A serine marks the site on acyl carrier protein considered here, the serine that in the cell carries the protein's phosphopantetheine arm. Around it lies a mostly helical surface where hydrophobic side chains are bordered by many acidic ones.

Target sequence: MDKDEVFNKIADLVADQFDVDRSKITGDLNFKNDLDADSIDFVEFVLDMEDTFNAEISDEDAEKLNTINEAVDFVMAHQK

The binder was a nanobody, and its starting sequence was: QVQLVETGGGLVQPGGSLRLSCAASGFRMFLYEMGWARQVPGKGLEWVSYIDNFGDATYQDSVKGRFTISRDNAKSTVYLQMNSLKPEDTAVYYCATIMIRRKYGTITISWGQGTQVTVSS

Modelled complex:
């Protein structure tokens, strides 16, 4: 899966989970600061990412996922 | 499965301090809110403090300014620093995990075995 495909899948998850207009989603959006995500919403997003990409996100990696680009980079680095 | 083991309880004089530790295993701690509750003799179980997945803490009014909860996900450990202890803080203290699945409308709580804190002269 190339980077654009990964971005589009993650952006779709973000739009659905955080009820945000898909057209306004950019890679530099910050989950906590720009999307007003609370911790429960963020956990739901992490679990949705794991299901979508068939991956397990460690505690260490989850703490690094502050922006949509960082989530894309994680998936690109951990494609299996 | 989920295992929570509390340590650090004991006997302390009023005004003293204790640090409780909760060693967690069998789950990814990041996915959970973590907390402390206490069972005061002759009374029900009451929440003391909890700390969410982002590290933001909430405290019962009676312990604000005296107790500090913290979490170290890398060490799978939750702490409760208890300062300026009072006899009314005497209780069995339980560590807890809290999984909230807003998508499914469920809350799941797992408990440790507890550690006794006694504040007495």
């Amino acid at each position: 899966m190339d980077k654009d495909e990964v971005f589009n899948k993650i952006a779709d998850l973000v739009a659905d989970q955080f009820d945000v207009d898909r057209s306004k989603i950019t890679g530099d959006l910050n989950f906590k600061n720009d999307l007003d995500a609370d911790s429960i919403d963020f956990v739901e997003f992490v679990l949705d990412m794991e299901d979508t990409f068939n991956a397990e996100i460690s505690d260490e990696d989850a703490e690094k996922l502050n922006t949509i680009n960082e989530a894309v980079d994680f998936v690109m680095a951990h494609q299996k | 499965q989920v295992q929570l083991v509390e340590t650090g309880g004991g006997l302390v004089q009023p005004g003293g301090s204790l640090r409780l530790s909760c060693a967690a295993s069998g789950f990814r701690m990041f996915l959970y809110e973590m907390g402390w509750a206490r069972q005061v003799p002759g009374k029900g179980l009451e929440w003391v403090s909890y700390i969410d997945n982002f590290g933001d803490a909430t405290y019962q009014d009676s312990v604000k300014g005296r107790f500090t909860i913290s979490r170290d996900n890398a060490k799978s450990t939750v702490y409760l620093q208890m300062n300026s202890l009072k006899p009314e803080d005497t209780a069995v203290y339980y560590c807890a995990t809290i999984m909230i699945r807003r998508k499914y409308g469920t809350i799941t709580i797992s408990w440790g075995q507890g550690t006794q804190v006694t504040v007495s002269s």

Residues are numbered sequentially along each chain, not by an antibody scheme. All structures and changes in binding came from computation, with nothing measured.

At the start, the binder's CDR2 covered that serine, S39. CDR1 lay along the target's F42, L47, D59 and A62, while CDR3 reached its I40 and offered arginines to its D38, D41 and E44. Each round made one or more replacements in the parent, meaning the best design up to that point.

In round 1, introducing F54E was predicted to lower binding sharply. In the parent, this CDR2 phenylalanine rested against the target's K32, D38, S39 and F42. With glutamate there, the complex could not be modelled with confidence, so the new contacts are unknown. Losing a broad ring and placing a negative charge near the target's D38 could both have contributed. The parent was kept.

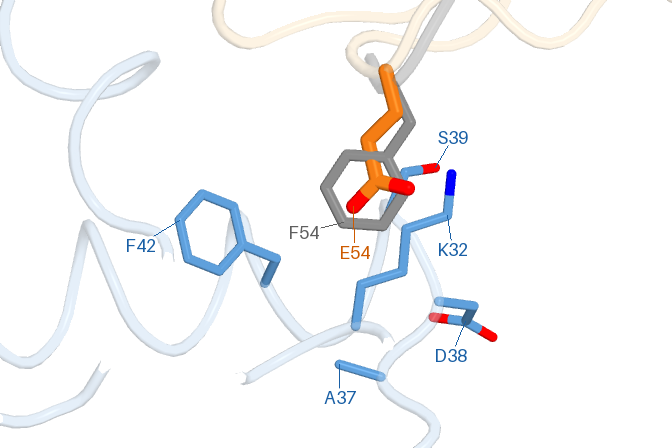
F54E laid onto the parent's pose, with the old side chain in gray, the new one in orange and the target's K32, A37, D38, S39 and F42 in blue. The close-ups each come from a single predicted structure, whose polar contacts are dashed; the text follows the consensus of the predictions, so the two can differ.

In round 2, the binder with E33T outbound the parent in the prediction. The CDR1 glutamate had only grazed the target's S39 and I40, and threonine made no consistent contact. Elsewhere, the binder's N53 left the target's V43, and framework N73 lost its hydrogen bond to the target's E63. These contacts do not explain a gain, but removing a negative charge beside an acidic target plausibly does. E33T was carried forward.

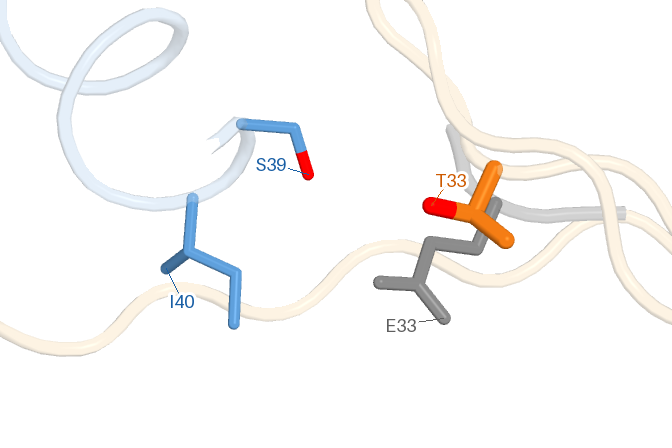
E33T beside the target's S39 and I40.

For M99I in round 3, the bottom line was poorer predicted binding. The CDR3 methionine had brushed the target's V43, and isoleucine did not reliably reach the target. So small a lost contact is a thin explanation, and isoleucine's branch near the backbone may also have suited the loop poorly. Methionine stayed.

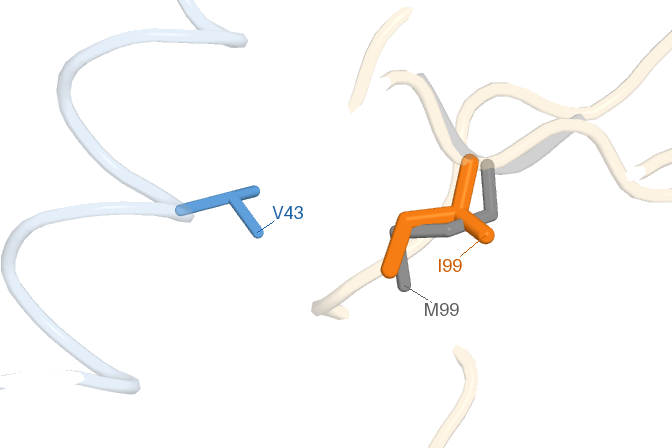
M99I and the target's V43.

The N53P replacement of round 4 helped predicted binding. Asparagine at this CDR2 position had leaned on the target's S39, whereas proline met both S39 and V43. The binder's L31 also gained contact with the target's V43 and V46. Proline probably offered a compact nonpolar surface and may have steadied the loop. This design became the parent.

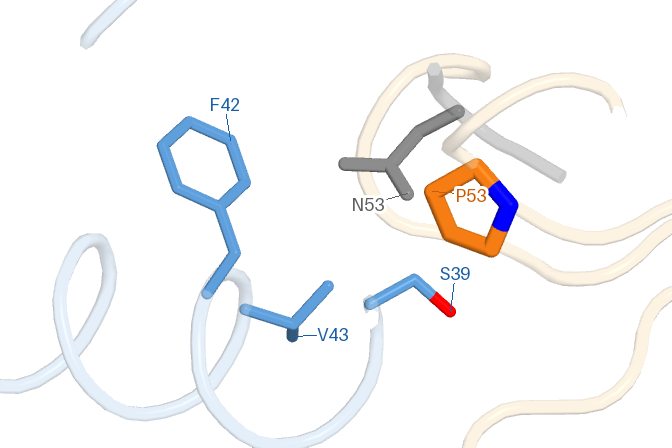
N53P with the target's S39, F42 and V43.

Round 5 tried M99L, with no evident effect on computed binding. In the current parent, methionine sat against the target's V43, and leucine only skimmed it. Loosening that contact apparently cost little, which suggests that isoleucine's earlier trouble lay more in its shape. The parent was unchanged.

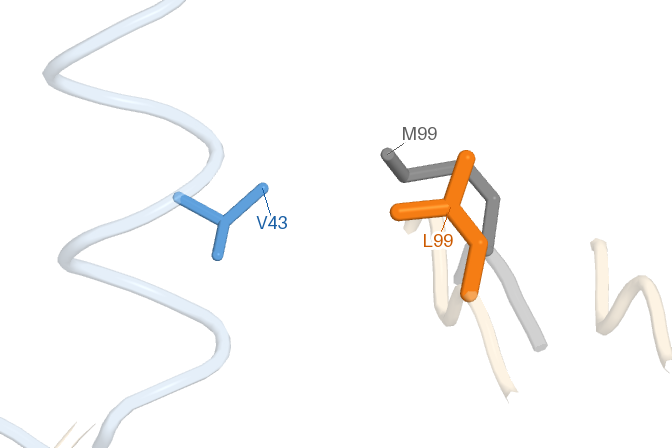
M99L and the target's V43.

Introducing L31F/T33F/G105Y in round 6 was expected to raise binding. In CDR1, F31 kept leucine's contacts with the target's V43 and V46, and F33 reached the target's I40, which threonine had not. CDR3 position 105 stayed clear of the target as either glycine or tyrosine.

The binder's F30 also shifted, leaving the target's V46, I57 and S58 for F42 and E63, and the binder's N73 recovered its hydrogen bond to E63. Better coverage of the hydrophobic surface is a reasonable reading, but no single replacement can be credited. All three were carried forward.

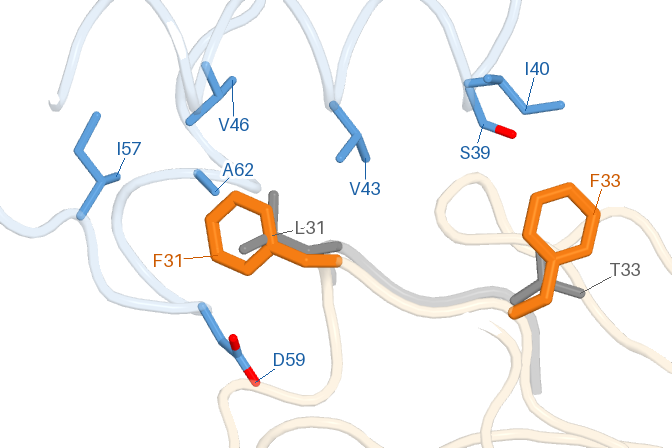
L31F and T33F with the target's S39, I40, V43, V46, I57, D59 and A62.

In round 7, the binder with R101I fell far short of the parent in predicted binding. This CDR3 arginine had lain along the target's E44 and L47 and formed a salt bridge with E44. Isoleucine still touched E44 but lost both the charge pairing and L47. Arginine seemed to serve twice here, through its long nonpolar stem and its positive tip, and it was retained.

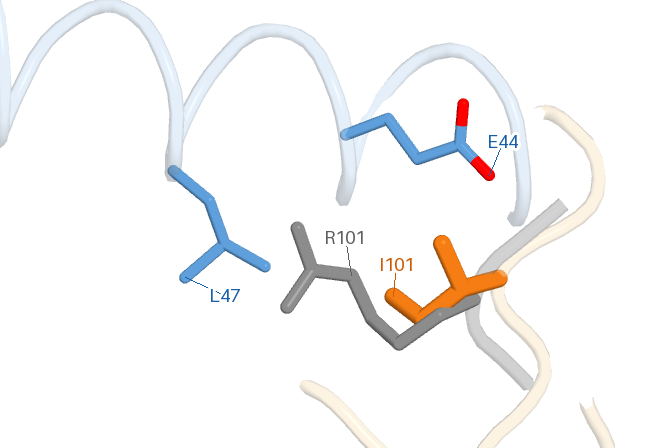
R101I with the target's E44 and L47.

The bottom line on R101Y, in round 8, was poorer predicted binding, though the drop was smaller than with isoleucine. Tyrosine made only glancing contact with the target's E44 and L47 and could form no salt bridge. Both uncharged replacements thus pointed to the value of a positive charge opposite E44. R101 stayed.

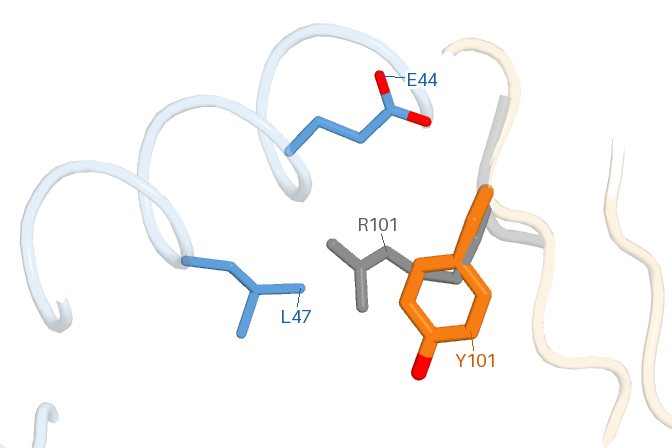
R101Y with the target's E44 and L47.

In round 9, the R28L replacement hurt modelled binding. The CDR1 arginine had made a salt bridge with the target's E50 and a hydrogen bond to the backbone of its I57. Leucine instead settled against the target's I57, S58 and D59.

Nearby, the binder's M29 lost its backbone hydrogen bond to D59, and its F30 gave up the target's D59 and E63 while gaining V46. The new packing apparently could not make up for the polar links that had positioned the loop. The parent was kept.

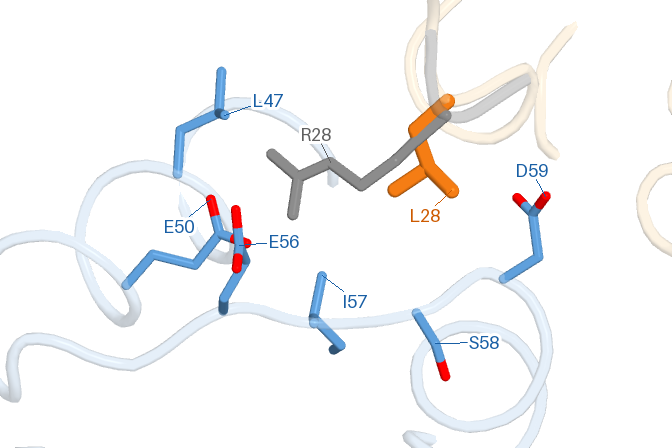
R28L with the target's L47, E50, E56, I57, S58 and D59.

Round 10 brought I100V, and computed binding was essentially unaffected. Isoleucine and valine at this CDR3 position both rested on the target's I40, so the extra carbon seemed dispensable. With nothing gained, isoleucine remained.

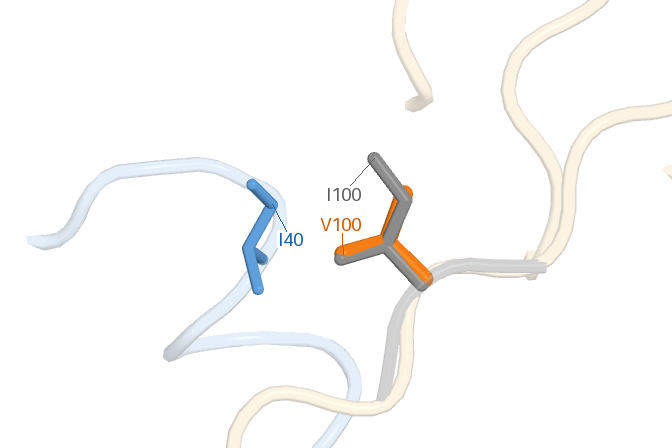
I100V and the target's I40.

Introducing Y32H in round 11 was predicted to raise binding. Neither tyrosine nor histidine at this CDR1 position held a lasting contact with the target, so the contacts leave the result unexplained. An indirect effect on the loop, between the binder's F31 and F33, is one possibility. Y32H joined the parent.

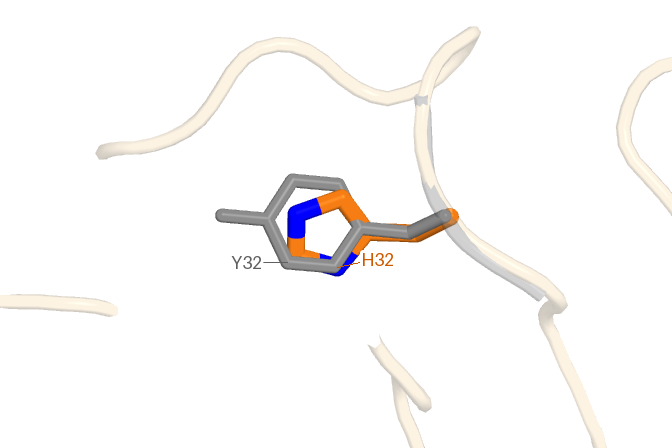
Y32H, with no target residue close enough to be drawn.

In round 12, the binder with R28D/F30Y/D56R was predicted to underperform the parent by a wide margin. Aspartate at 28 gave up arginine's links to the target's E50 and I57 and put a negative charge near the target's D59. Y30 kept phenylalanine's packing but lost the backbone hydrogen bond to D59. In CDR2, D56 had been just within reach of the target's K32, and arginine found no stable partner.

The binder's M29 also lost its hydrogen bond to D59, and its F31 came away from the target's L47. Charge repulsion at position 28 is a plausible contributor, but this round could not apportion the loss. None of the three was kept.

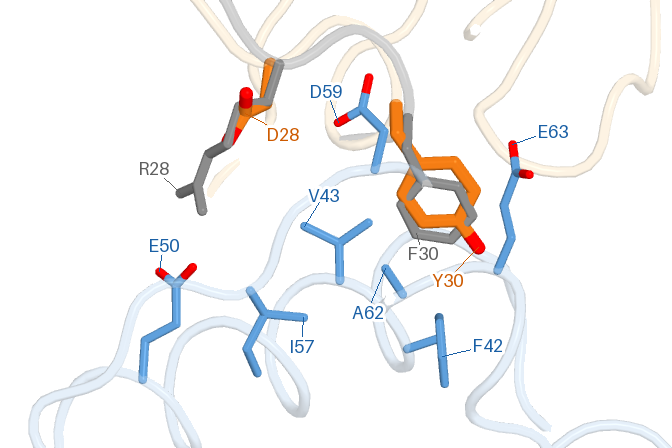
F30Y and R28D with the target's F42, V43, E50, I57, D59, A62 and E63.

For M99Y in round 13, the bottom line was unchanged predicted binding. Methionine had lightly touched the target's V43 and L47, and tyrosine only brushed L47. A salt bridge appeared between the binder's D56 and the target's K32 without evident benefit. Position 99 looked peripheral, accepting leucine and tyrosine though not the beta-branched isoleucine. The parent stood.

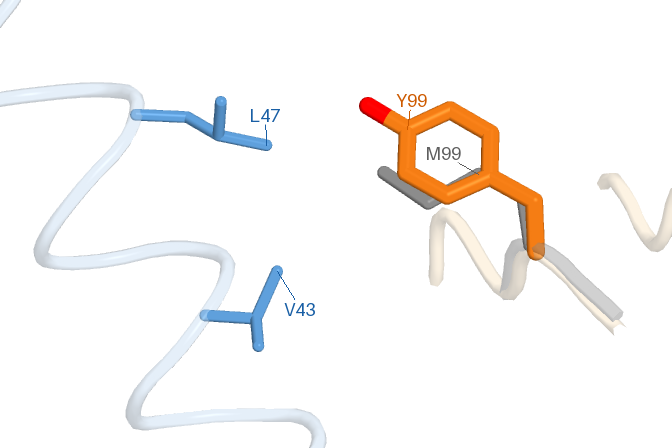
M99Y with the target's V43 and L47.

The F33Y replacement in round 14 hurt predicted binding. Both rings lay against the target's I40, so no lost contact accounts for the result. The added hydroxyl may have been crowded, or shielded from water without a hydrogen-bonding partner. F33 was retained.

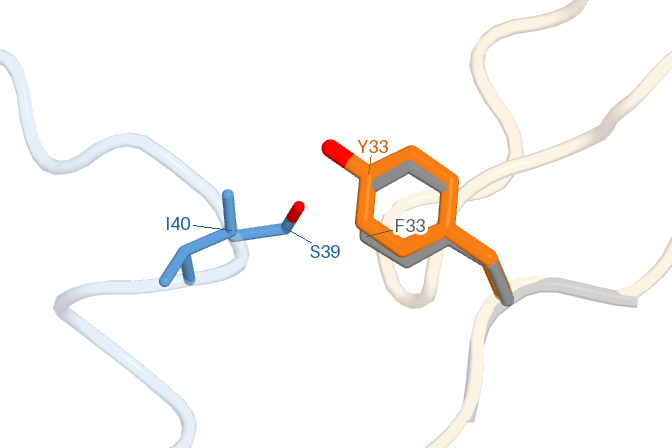
F33Y with the target's S39 and I40.

Round 15 tried F54I, which was strongly unfavorable for computed binding. Phenylalanine had spanned the target's K32, D38, S39 and F42, whereas isoleucine reached only S39. Taken with F54E, this suggested that being hydrophobic was not enough and that the site called for the breadth of a flat ring. F54 stayed.

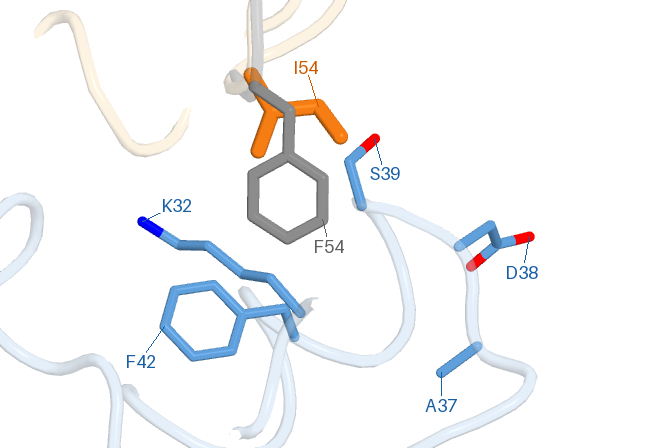
F54I with the target's K32, A37, D38, S39 and F42.

Introducing F30Y alone, in round 16, was expected to lower binding. Like phenylalanine, this CDR1 tyrosine met the target's F42, D59, A62 and E63 and kept the backbone hydrogen bond to D59. The contacts therefore give no reason, although burying a hydroxyl could again have been costly. The drop was smaller than in round 12, implying that the other replacements there had added to the loss. The parent was kept.

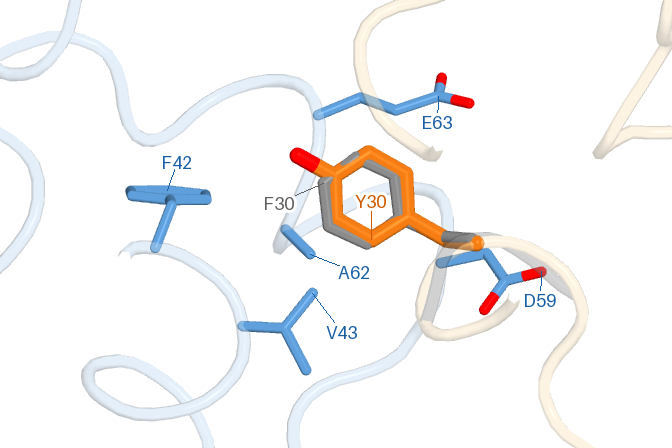
F30Y with the target's F42, V43, D59, A62 and E63.

In round 17, the binder with P53L fell far below the parent in predicted binding. Leucine touched the target's S39 and V43 just as proline had, but the binder's F31 lost the target's L47. Since proline had also surpassed asparagine, its compact shape or its restraint of the backbone probably mattered more than hydrophobicity alone. P53 remained.

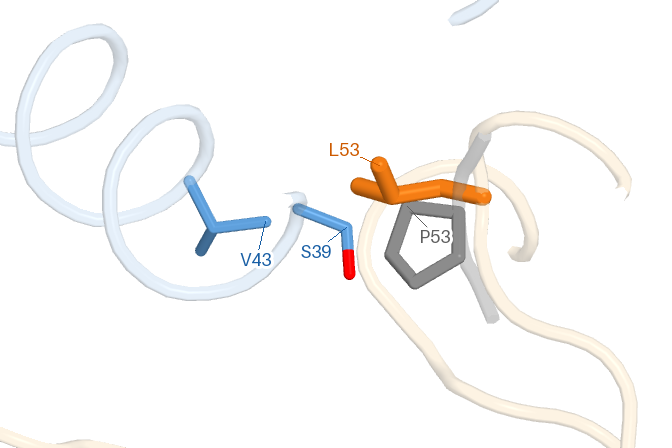
P53L with the target's S39 and V43.

The best design overall was the one from round 11, which differed from the start by L31F/Y32H/E33F/N53P/G105Y. It was predicted to bind far better than the starting nanobody, and its interface was modelled with confidence.

Final sequence: QVQLVETGGGLVQPGGSLRLSCAASGFRMFFHFMGWARQVPGKGLEWVSYIDPFGDATYQDSVKGRFTISRDNAKSTVYLQMNSLKPEDTAVYYCATIMIRRKYYTITISWGQGTQVTVSS

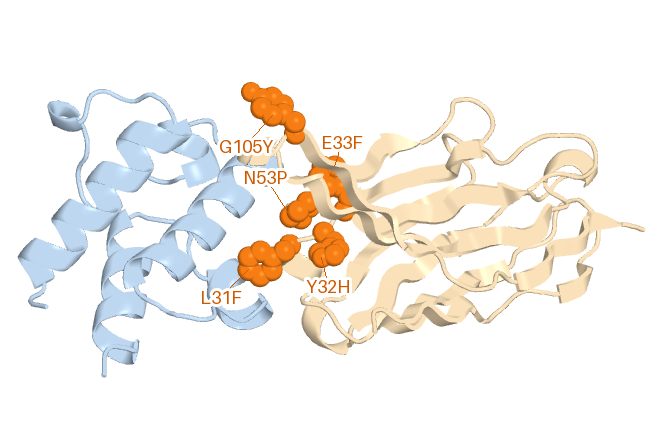
The final complex, with the target in pale blue, the binder in pale orange and the side chains that differ from the start as orange spheres.

For this target, the predictions favored nonpolar rings over the center of the site. On the binder, that meant phenylalanine at 54 beside the target's S39 and F42, proline at 53 against S39 and V43, and phenylalanine at 30 against F42 and A62. Phenylalanines at 31 and 33 covered the target's V43, V46, L47 and I40, although their benefit was seen only in combination with G105Y. Isoleucine or valine served at 100, and histidine was preferred to tyrosine at 32 for no visible reason.

Around the acidic rim, the predictions favored long, positive side chains, with the binder's R28 facing E50 and its R101 facing E44. Its R102 and K103 also paired with the target's D38, D41 and D48, but were never varied. The choices to avoid, by the same predictions, were acidic residues facing this surface, uncharged substitutes for R28 or R101, tyrosine at 30 or 33, leucine at 53, and isoleucine at 54 or 99.